# Redesigning a nanobody against a glycolipid transfer protein domain

The target is a glycolipid transfer protein domain-containing protein from leotiomyceta.

Target sequence: MAAIIAPDKTWFGTLQKHFSDVPVDADQGIPTEDFLAAAASTTTLFDLLGSVAFTPVKNDMNGNVKKIRDRYNASPSNSGTLQSLCKNELASKSHTATEGLLWLIRGLDFTAQALRHDLTSNAGLLGTEPKPKAELADSFRSAYKGTLAPHHGFMVKPIFSAAMSATPYRKDFYSKLAGSQVSSEKLTSEVERWVSALEERIAILKTFLASKEAKW

Starting nanobody, numbered sequentially along the chain: DVQLVESGGGLVQPGGSLRLSCAASGFTFLRRDVGWFRQAPGKEREFIGAILGFFGDAFYAVSEKGRFTISRDNSKNTLYLQMNSLRPEDTAVYYCAAEREGEGKGHFYSYWGQGTLVTVSS

Here is the predicted structure of the unmutated complex.
Amino acid sequence: MAAIIAPDKTWFGTLQKHFSDVPVDADQGIPTEDFLAAAASTTTLFDLLGSVAFTPVKNDMNGNVKKIRDRYNASPSNSGTLQSLCKNELASKSHTATEGLLWLIRGLDFTAQALRHDLTSNAGLLGTEPKPKAELADSFRSAYKGTLAPHHGFMVKPIFSAAMSATPYRKDFYSKLAGSQVSSEKLTSEVERWVSALEERIAILKTFLASKEAKW
Amino acid sequence: DVQLVESGGGLVQPGGSLRLSCAASGFTFLRRDVGWFRQAPGKEREFIGAILGFFGDAFYAVSEKGRFTISRDNSKNTLYLQMNSLRPEDTAVYYCAAEREGEGKGHFYSYWGQGTLVTVSS
Repeated sequence: MAAIIAPDKTWFGTLQKHFSDVPVDADQGIPTEDFLAAAASTTTLFDLLGSVAFTPVKNDMNGNVKKIRDRYNASPSNSGTLQSLCKNELASKSHTATEGLLWLIRGLDFTAQALRHDLTSNAGLLGTEPKPKAELADSFRSAYKGTLAPHHGFMVKPIFSAAMSATPYRKDFYSKLAGSQVSSEKLTSEVERWVSALEERIAILKTFLASKEAKW
Repeated sequence: DVQLVESGGGLVQPGGSLRLSCAASGFTFLRRDVGWFRQAPGKEREFIGAILGFFGDAFYAVSEKGRFTISRDNSKNTLYLQMNSLRPEDTAVYYCAAEREGEGKGHFYSYWGQGTLVTVSS
């Protein structure tokens, strides 16, 4: 399902939750419900890439969101932040949602690194540029190598390779992100703002997931 | 103790159909990544497609053009490959494969059947 984007809005305006609206507590806690809403909204980005080849990426992320949400619903008072949810789960000798968070963060990191690569490689270019310095396929391939590839086996890798080969041209992707009245400069700043907010939350959660408190 | 056994290969005329089966013992396909590969004479092994464990849906190589269908019967612990509109280029040994993640990060164990020969010739 593709959202209709109003002429003066971007895809970021269609999100139920923007990552910048996910609070970061003083002790770096990430509220579970806010984060899951933002993460679930992210999967609609793969609909804009316009290929069924991205269905495995989308389904993987949605499945991990569901694992975390199920744990939250089963023990809400102990699951207010993602970190408390994981600590509580591991204390009960289960790791389904904690492992789900690990894979969700890997998928979000893949997404963030792909868009970051695009922003840095094409710095100073409009989204409408027909000959960018790097096409999106290059950005996704670079991100895959640095994020998901080390954790994928011999059957999963060719499926993701197919998805990256089906990545649309950068110009076409950017045209789907915004209504006709949105300037290329505004769109780029919105991509930057969203990616930055996502990177901040990922960094916090990656540090937690690497700690002894998140081992199983 | 893990064994994957392919069956259903043979000689078929161009345009024909063939259904391959892969029966597993010592290992359950449920919630595991399982799939089909093939190797034509003198060529590298080629990925056809797989059912990924947590999805249950089949995913196919980009080069696959919709002639092949992968399915799984969990009650019989059997994976299937339905091949339609066969061409001489489909002549190959067809392998069933399964994968599980081992202990330690990023380490995977693969299991392979012995293969079943499909020959497409008039």

All structures and binding effects here were computed rather than measured, and they may be mistaken.

Round 1. The starting nanobody received F59L in CDR2 and G106Q in CDR3. Phe59 lay against the target's Pro56 and Ile159, while Gly106 only grazed its Pro150. Predicted binding was weaker, so the starting sequence remained the working design. The variant could not be placed reliably on the target. Losing the aromatic ring may have hurt, but neither substitution was tested alone.

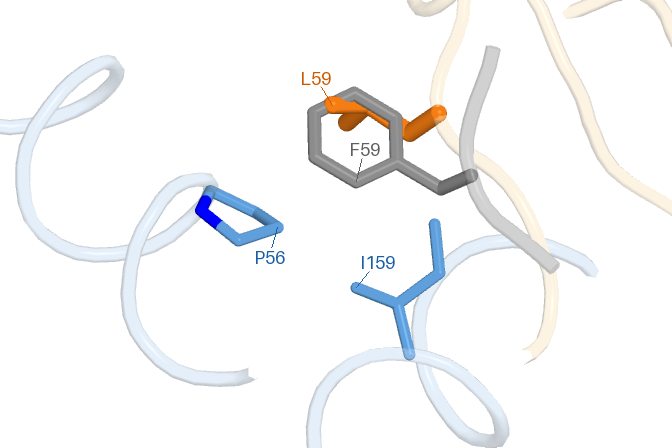
F59L beside target Pro56 and Ile159, with the old side chain in gray, the new one in orange and target residues in blue. Dashes in these pictures mark polar contacts in a single prediction; the text follows the consensus of the predictions, so the two can differ.

Round 2. F54R replaced a CDR2 phenylalanine that had no consistent contact with the target. The variant was superior by the score and became the working design. Arg54 formed a salt bridge with target Asp60 and rested against Trp103. Its long, flexible side chain probably suited this spot by bringing a positive charge to the acid while lying along the aromatic ring.

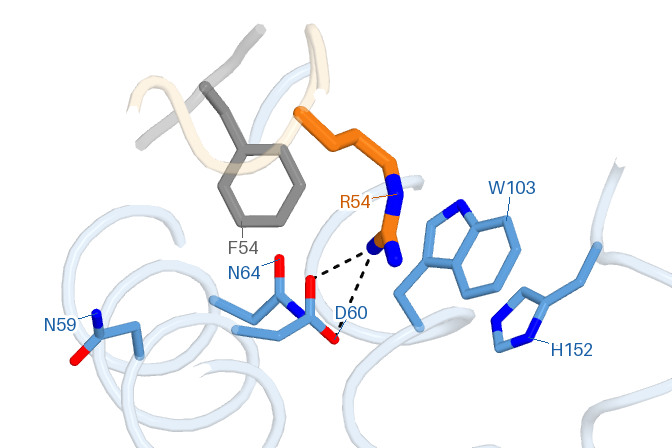
F54R with target Asn59, Asp60, Asn64, Trp103 and His152.

Round 3. V34L in CDR1 came with E99Y in CDR3. Val34 brushed target Met155, and the binder's Glu99 sat against target Gly153 and Phe154, hydrogen bonding to the Phe154 backbone. The pair was expected to reduce affinity greatly and was dropped. No dependable model of the complex emerged. Losing that hydrogen bond was a plausible cause, although this round could not separate the substitutions.

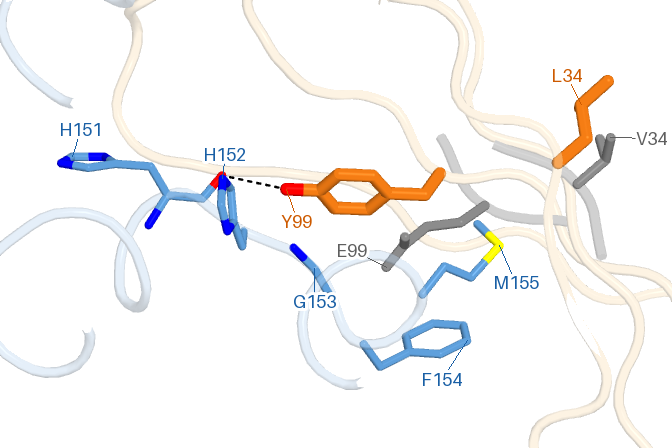
V34L and E99Y near the target loop from His151 to Met155.

Round 4. E99L alone changed the binder glutamate that met target Gly153 and Phe154. Predicted binding weakened, and the working design stood. Leucine still touched both residues, but its side chain could not form the hydrogen bond. This suggested that filling the space was only part of the glutamate's job.

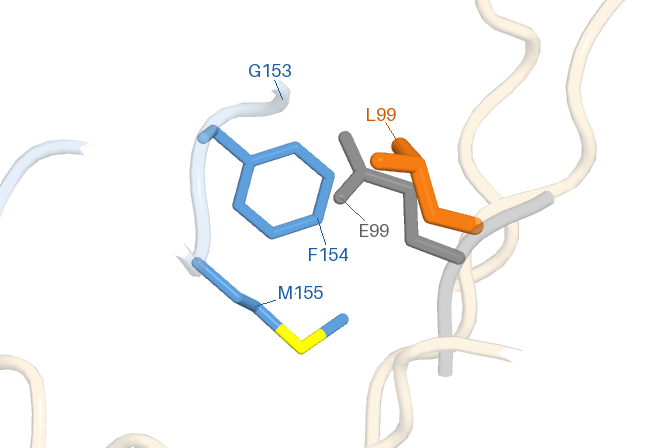
E99L beside target Gly153, Phe154 and Met155.

Round 5. E99Y, now by itself, replaced the same glutamate at the target's Phe154 backbone. It was far inferior by the score and was discarded. The binding geometry was too uncertain to interpret, though the bulky ring may have fitted poorly against the loop. Tyrosine alone was therefore enough to produce a loss like that of round 3.

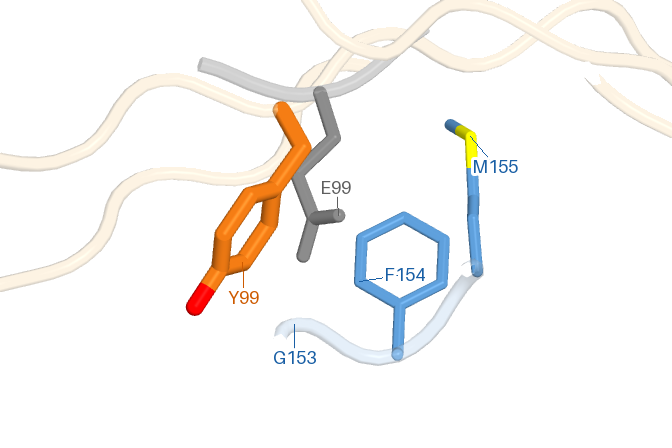
E99Y with target Gly153, Phe154 and Met155.

Round 6. R54Y exchanged the CDR2 arginine that contacted target Asp60 and Trp103. The substitution was expected to reduce affinity, so Arg54 stayed. Tyrosine made only glancing contact with Asp60, and the binder's framework Phe47 lost touch with target Met155. With both phenylalanine and tyrosine trailing arginine, charge appeared more useful here than an aromatic ring.

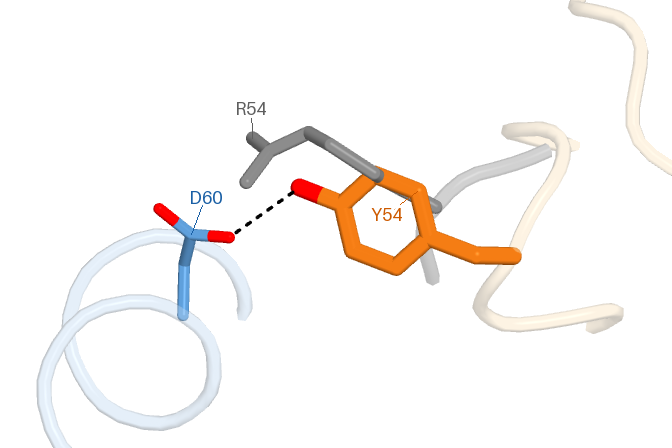
R54Y near target Asp60, with the previous binder superimposed on the new pose.

Round 7. V34N put a polar side chain in CDR1, where valine lightly touched target Met155. Predicted binding was essentially unchanged, and the working design kept valine. Asparagine touched Met155 just as lightly, while the binder's Asp33 gained a contact with that methionine. Position 34 seemed too peripheral for this swap to matter.

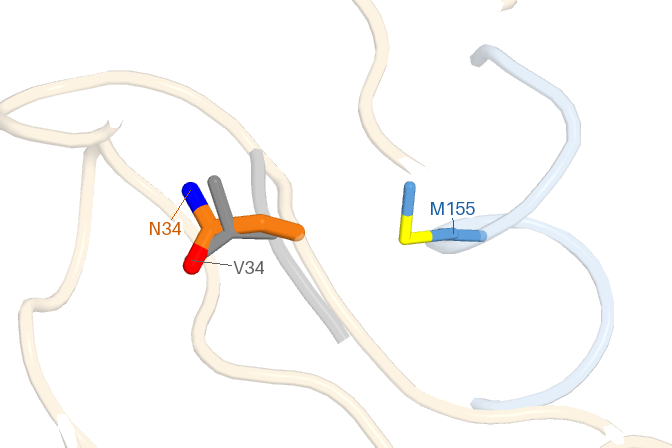
V34N beside target Met155.

Round 8. A98K and E99D altered neighbors in CDR3. Ala98 skimmed target Phe154 and Met155, and Glu99 supplied the hydrogen bond to the Phe154 backbone. Predicted binding was much weaker, and neither was kept. The complex could not be modelled with confidence. Aspartate may have been too short to reach the backbone, lysine may have crowded the site, or both.

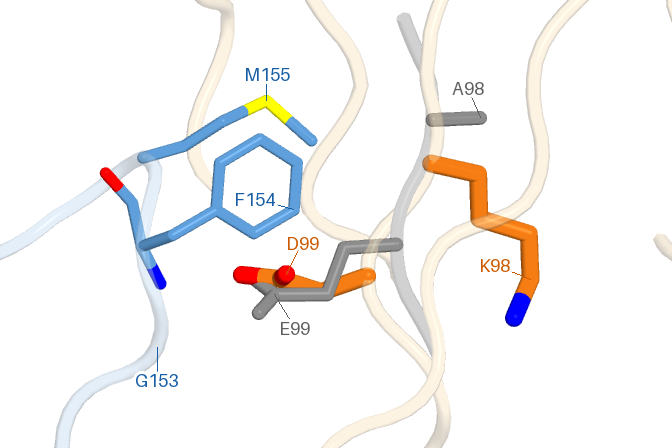
A98K and E99D near target Gly153, Phe154 and Met155.

Round 9. F55N replaced a CDR2 ring that leaned on target Asp60. The variant was comparable by the score and was not adopted. Asn55 only grazed Asp60, and the binder's Leu52 lost contact with target Ile159. Meanwhile, binder Arg31 gained a salt bridge to the target's own Glu99. These changes may have offset each other.

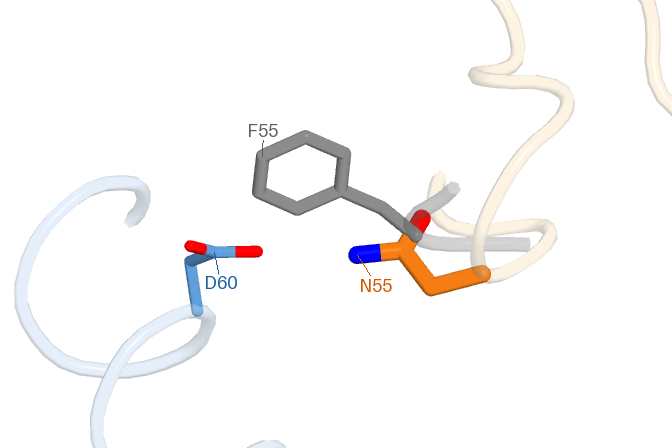
F55N near target Asp60, with the previous binder superimposed on the new pose.

Round 10. L52I and F55L both fell in CDR2, where Leu52 touched target Val156 and Ile159, and Phe55 touched Asp60. Together they were expected to enhance affinity greatly, and both joined Arg54 in the working design. The new side chains kept the same partners, while binder Asp33 gained contact with target Val156. A better fit from isoleucine's different branching or leucine's smaller size was plausible, but the contacts explained little of so large a gain, and neither substitution could be credited alone.

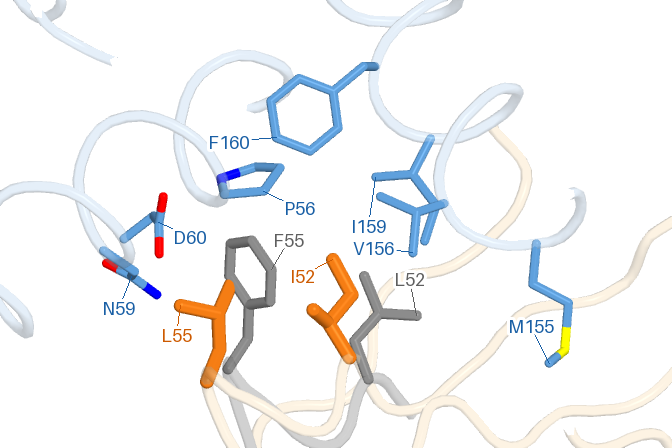
L52I and F55L among target residues including Asp60, Val156 and Ile159.

Round 11. G53I in CDR2 was combined with E99L in CDR3. Gly53 had no regular target partner, whereas Glu99 held the target loop at Gly153 and Phe154. The result was far inferior by the score and was set aside. The nanobody shifted, bringing Leu99 against target Met155 and Ile159, while Ile53 found no lasting contact. Binder Asp33 left target Val156, and binder Asp57 lost a hydrogen bond to target Asn59. Removing the glutamate's anchor and a flexible glycine may have displaced the binder.

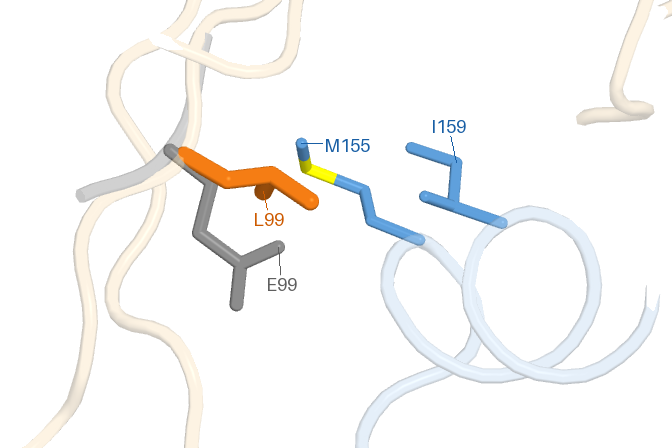
E99L near target Met155 and Ile159, with the previous binder superimposed on the new pose.

Round 12. E99L was paired with E103H, both in CDR3. Glu99 was hydrogen bonded to target Phe154, while Glu103 made no persistent contact. Predicted binding was far weaker, leaving the working design intact. Leu99 stayed against target Gly153 and Phe154 without the bond, and His103 remained unengaged. Binder Ile52 gained target Met155, but binder Asp33, Asp57 and Phe59 lost their respective contacts with target Val156, Asn59 and Thr55. Given round 4, the missing backbone bond probably contributed.

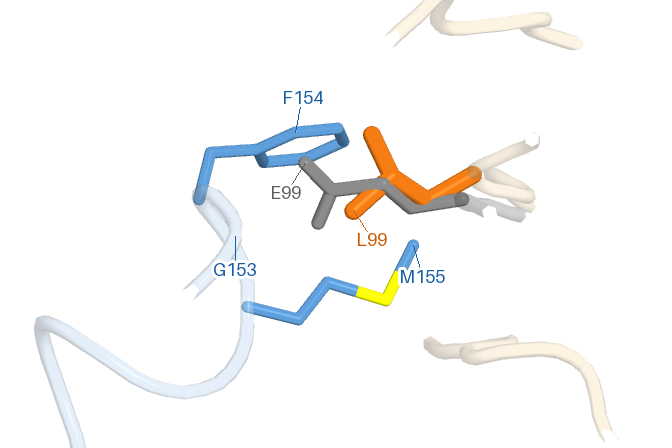
E99L with target Gly153, Phe154 and Met155.

Round 13. R32Y changed a CDR1 arginine with no stable target contact, and L55F restored the original ring where Leu55 touched target Asp60. This pair was inferior by the score and was not retained. Tyr32 found no steady partner, but Phe55 reached target Pro56, Asp60, Val156 and Phe160. Elsewhere, binder Asp33, Phe47 and Asp57 parted from target Val156, Met155 and Asn59, respectively. The ring may have won its contacts at their expense, although an effect of Tyr32 could not be excluded.

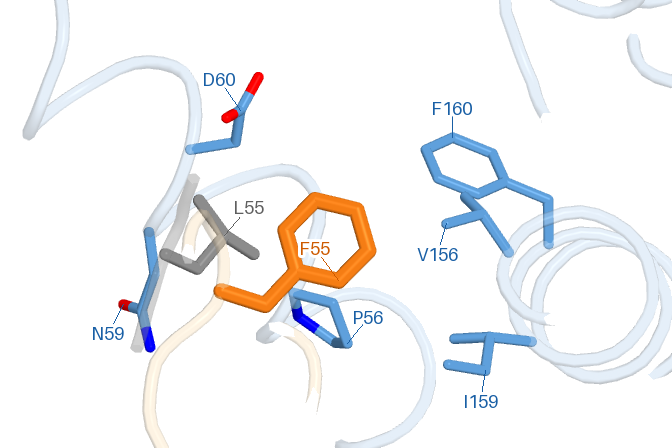
L55F among target residues including Pro56, Asp60, Val156 and Phe160.

Round 14. E103H and K105L replaced charged residues in CDR3. Glu103 had no consistent partner, and Lys105 lay near the similarly charged target Lys215. The combination was expected to reduce affinity and was rejected. Neither new residue engaged the target steadily. Relieving the repulsion might have been expected to help, so the contacts did not explain this result.

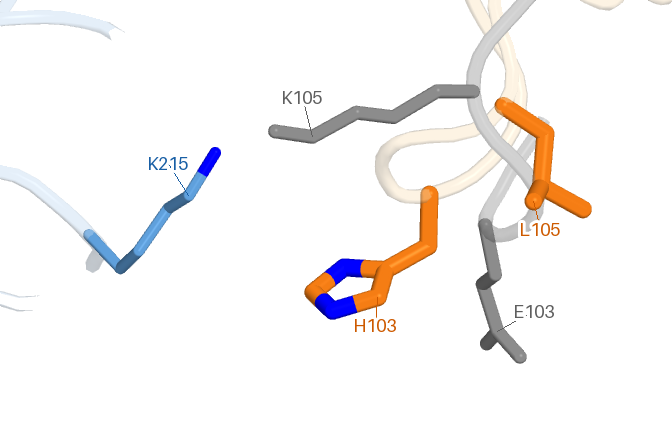
E103H and K105L with target Lys215.

Round 15. G56N in CDR2 accompanied E99L. Gly56 had no lasting target contact, while Glu99 lay against target Gly153 and Phe154. Predicted binding was much weaker, and both were dropped. The binder changed position, Leu99 met target Ile159, and Asn56 gained no steady partner. The contacts of binder Asp33, Asp57 and Phe59 that were lost in round 12 disappeared again, consistent with Glu99 helping to hold the nanobody in place, though Asn56 may also have contributed.

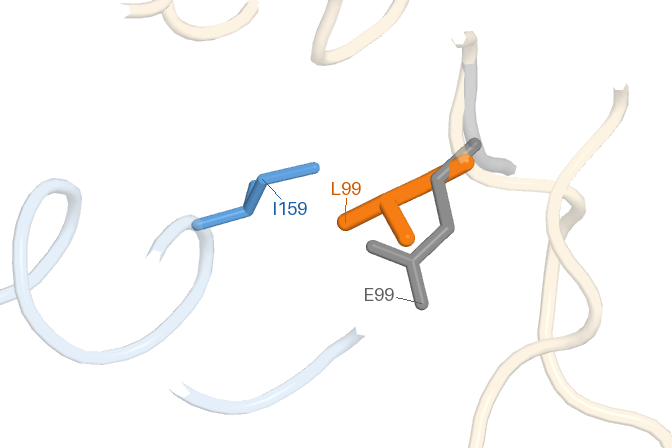
E99L near target Ile159, with the previous binder superimposed on the new pose.

The best design overall came from round 10 and carried L52I, F54R and F55L. Its predicted binding was far stronger than that of the starting nanobody, and its interface was modelled with confidence.

Final nanobody: DVQLVESGGGLVQPGGSLRLSCAASGFTFLRRDVGWFRQAPGKEREFIGAIIGRLGDAFYAVSEKGRFTISRDNSKNTLYLQMNSLRPEDTAVYYCAAEREGEGKGHFYSYWGQGTLVTVSS

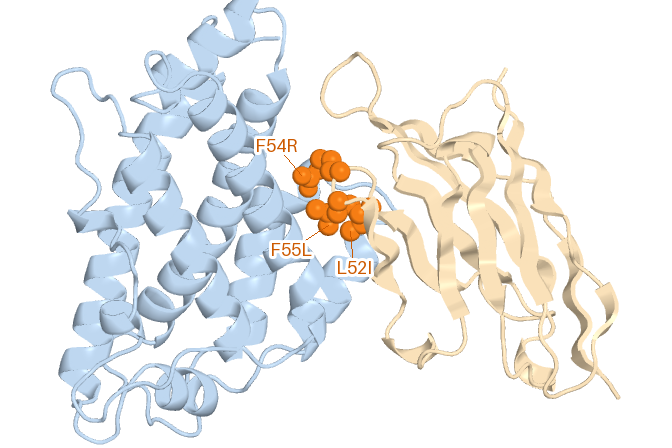
The final complex, with the target in pale blue, the binder in pale orange and the side chains that differ from the start as orange spheres.

The predictions favor a binder that covers the target's hydrophobic stretch from Phe154 to Ile159 and adds well-placed polar anchors. In the final model, binder Phe37, Ala97, Ser110 and Trp112 surrounded target Phe154, while binder Phe47, Ala50, Ile52 and Phe59 together covered Met155, Val156, Pro158 and Ile159. Binder Phe108 lay along target His151 to Gly153. Most of these binder positions were never varied, so their importance rests on the model alone.

The clearest preferences were for glutamate at binder position 99, accepting a hydrogen bond from the target's Phe154 backbone, and arginine at 54, pairing with target Asp60 beside Trp103. The aliphatic Ile52 and Leu55 were favored as a pair, and the hydrogen bond from binder Asp57 to target Asn59 appeared worth preserving. The predictions argue against leucine or tyrosine at 99 and against phenylalanine or tyrosine at 54. Aspartate at 99, leucine at 59 and a return to phenylalanine at 55 also deserve caution, although each was tried only alongside another substitution.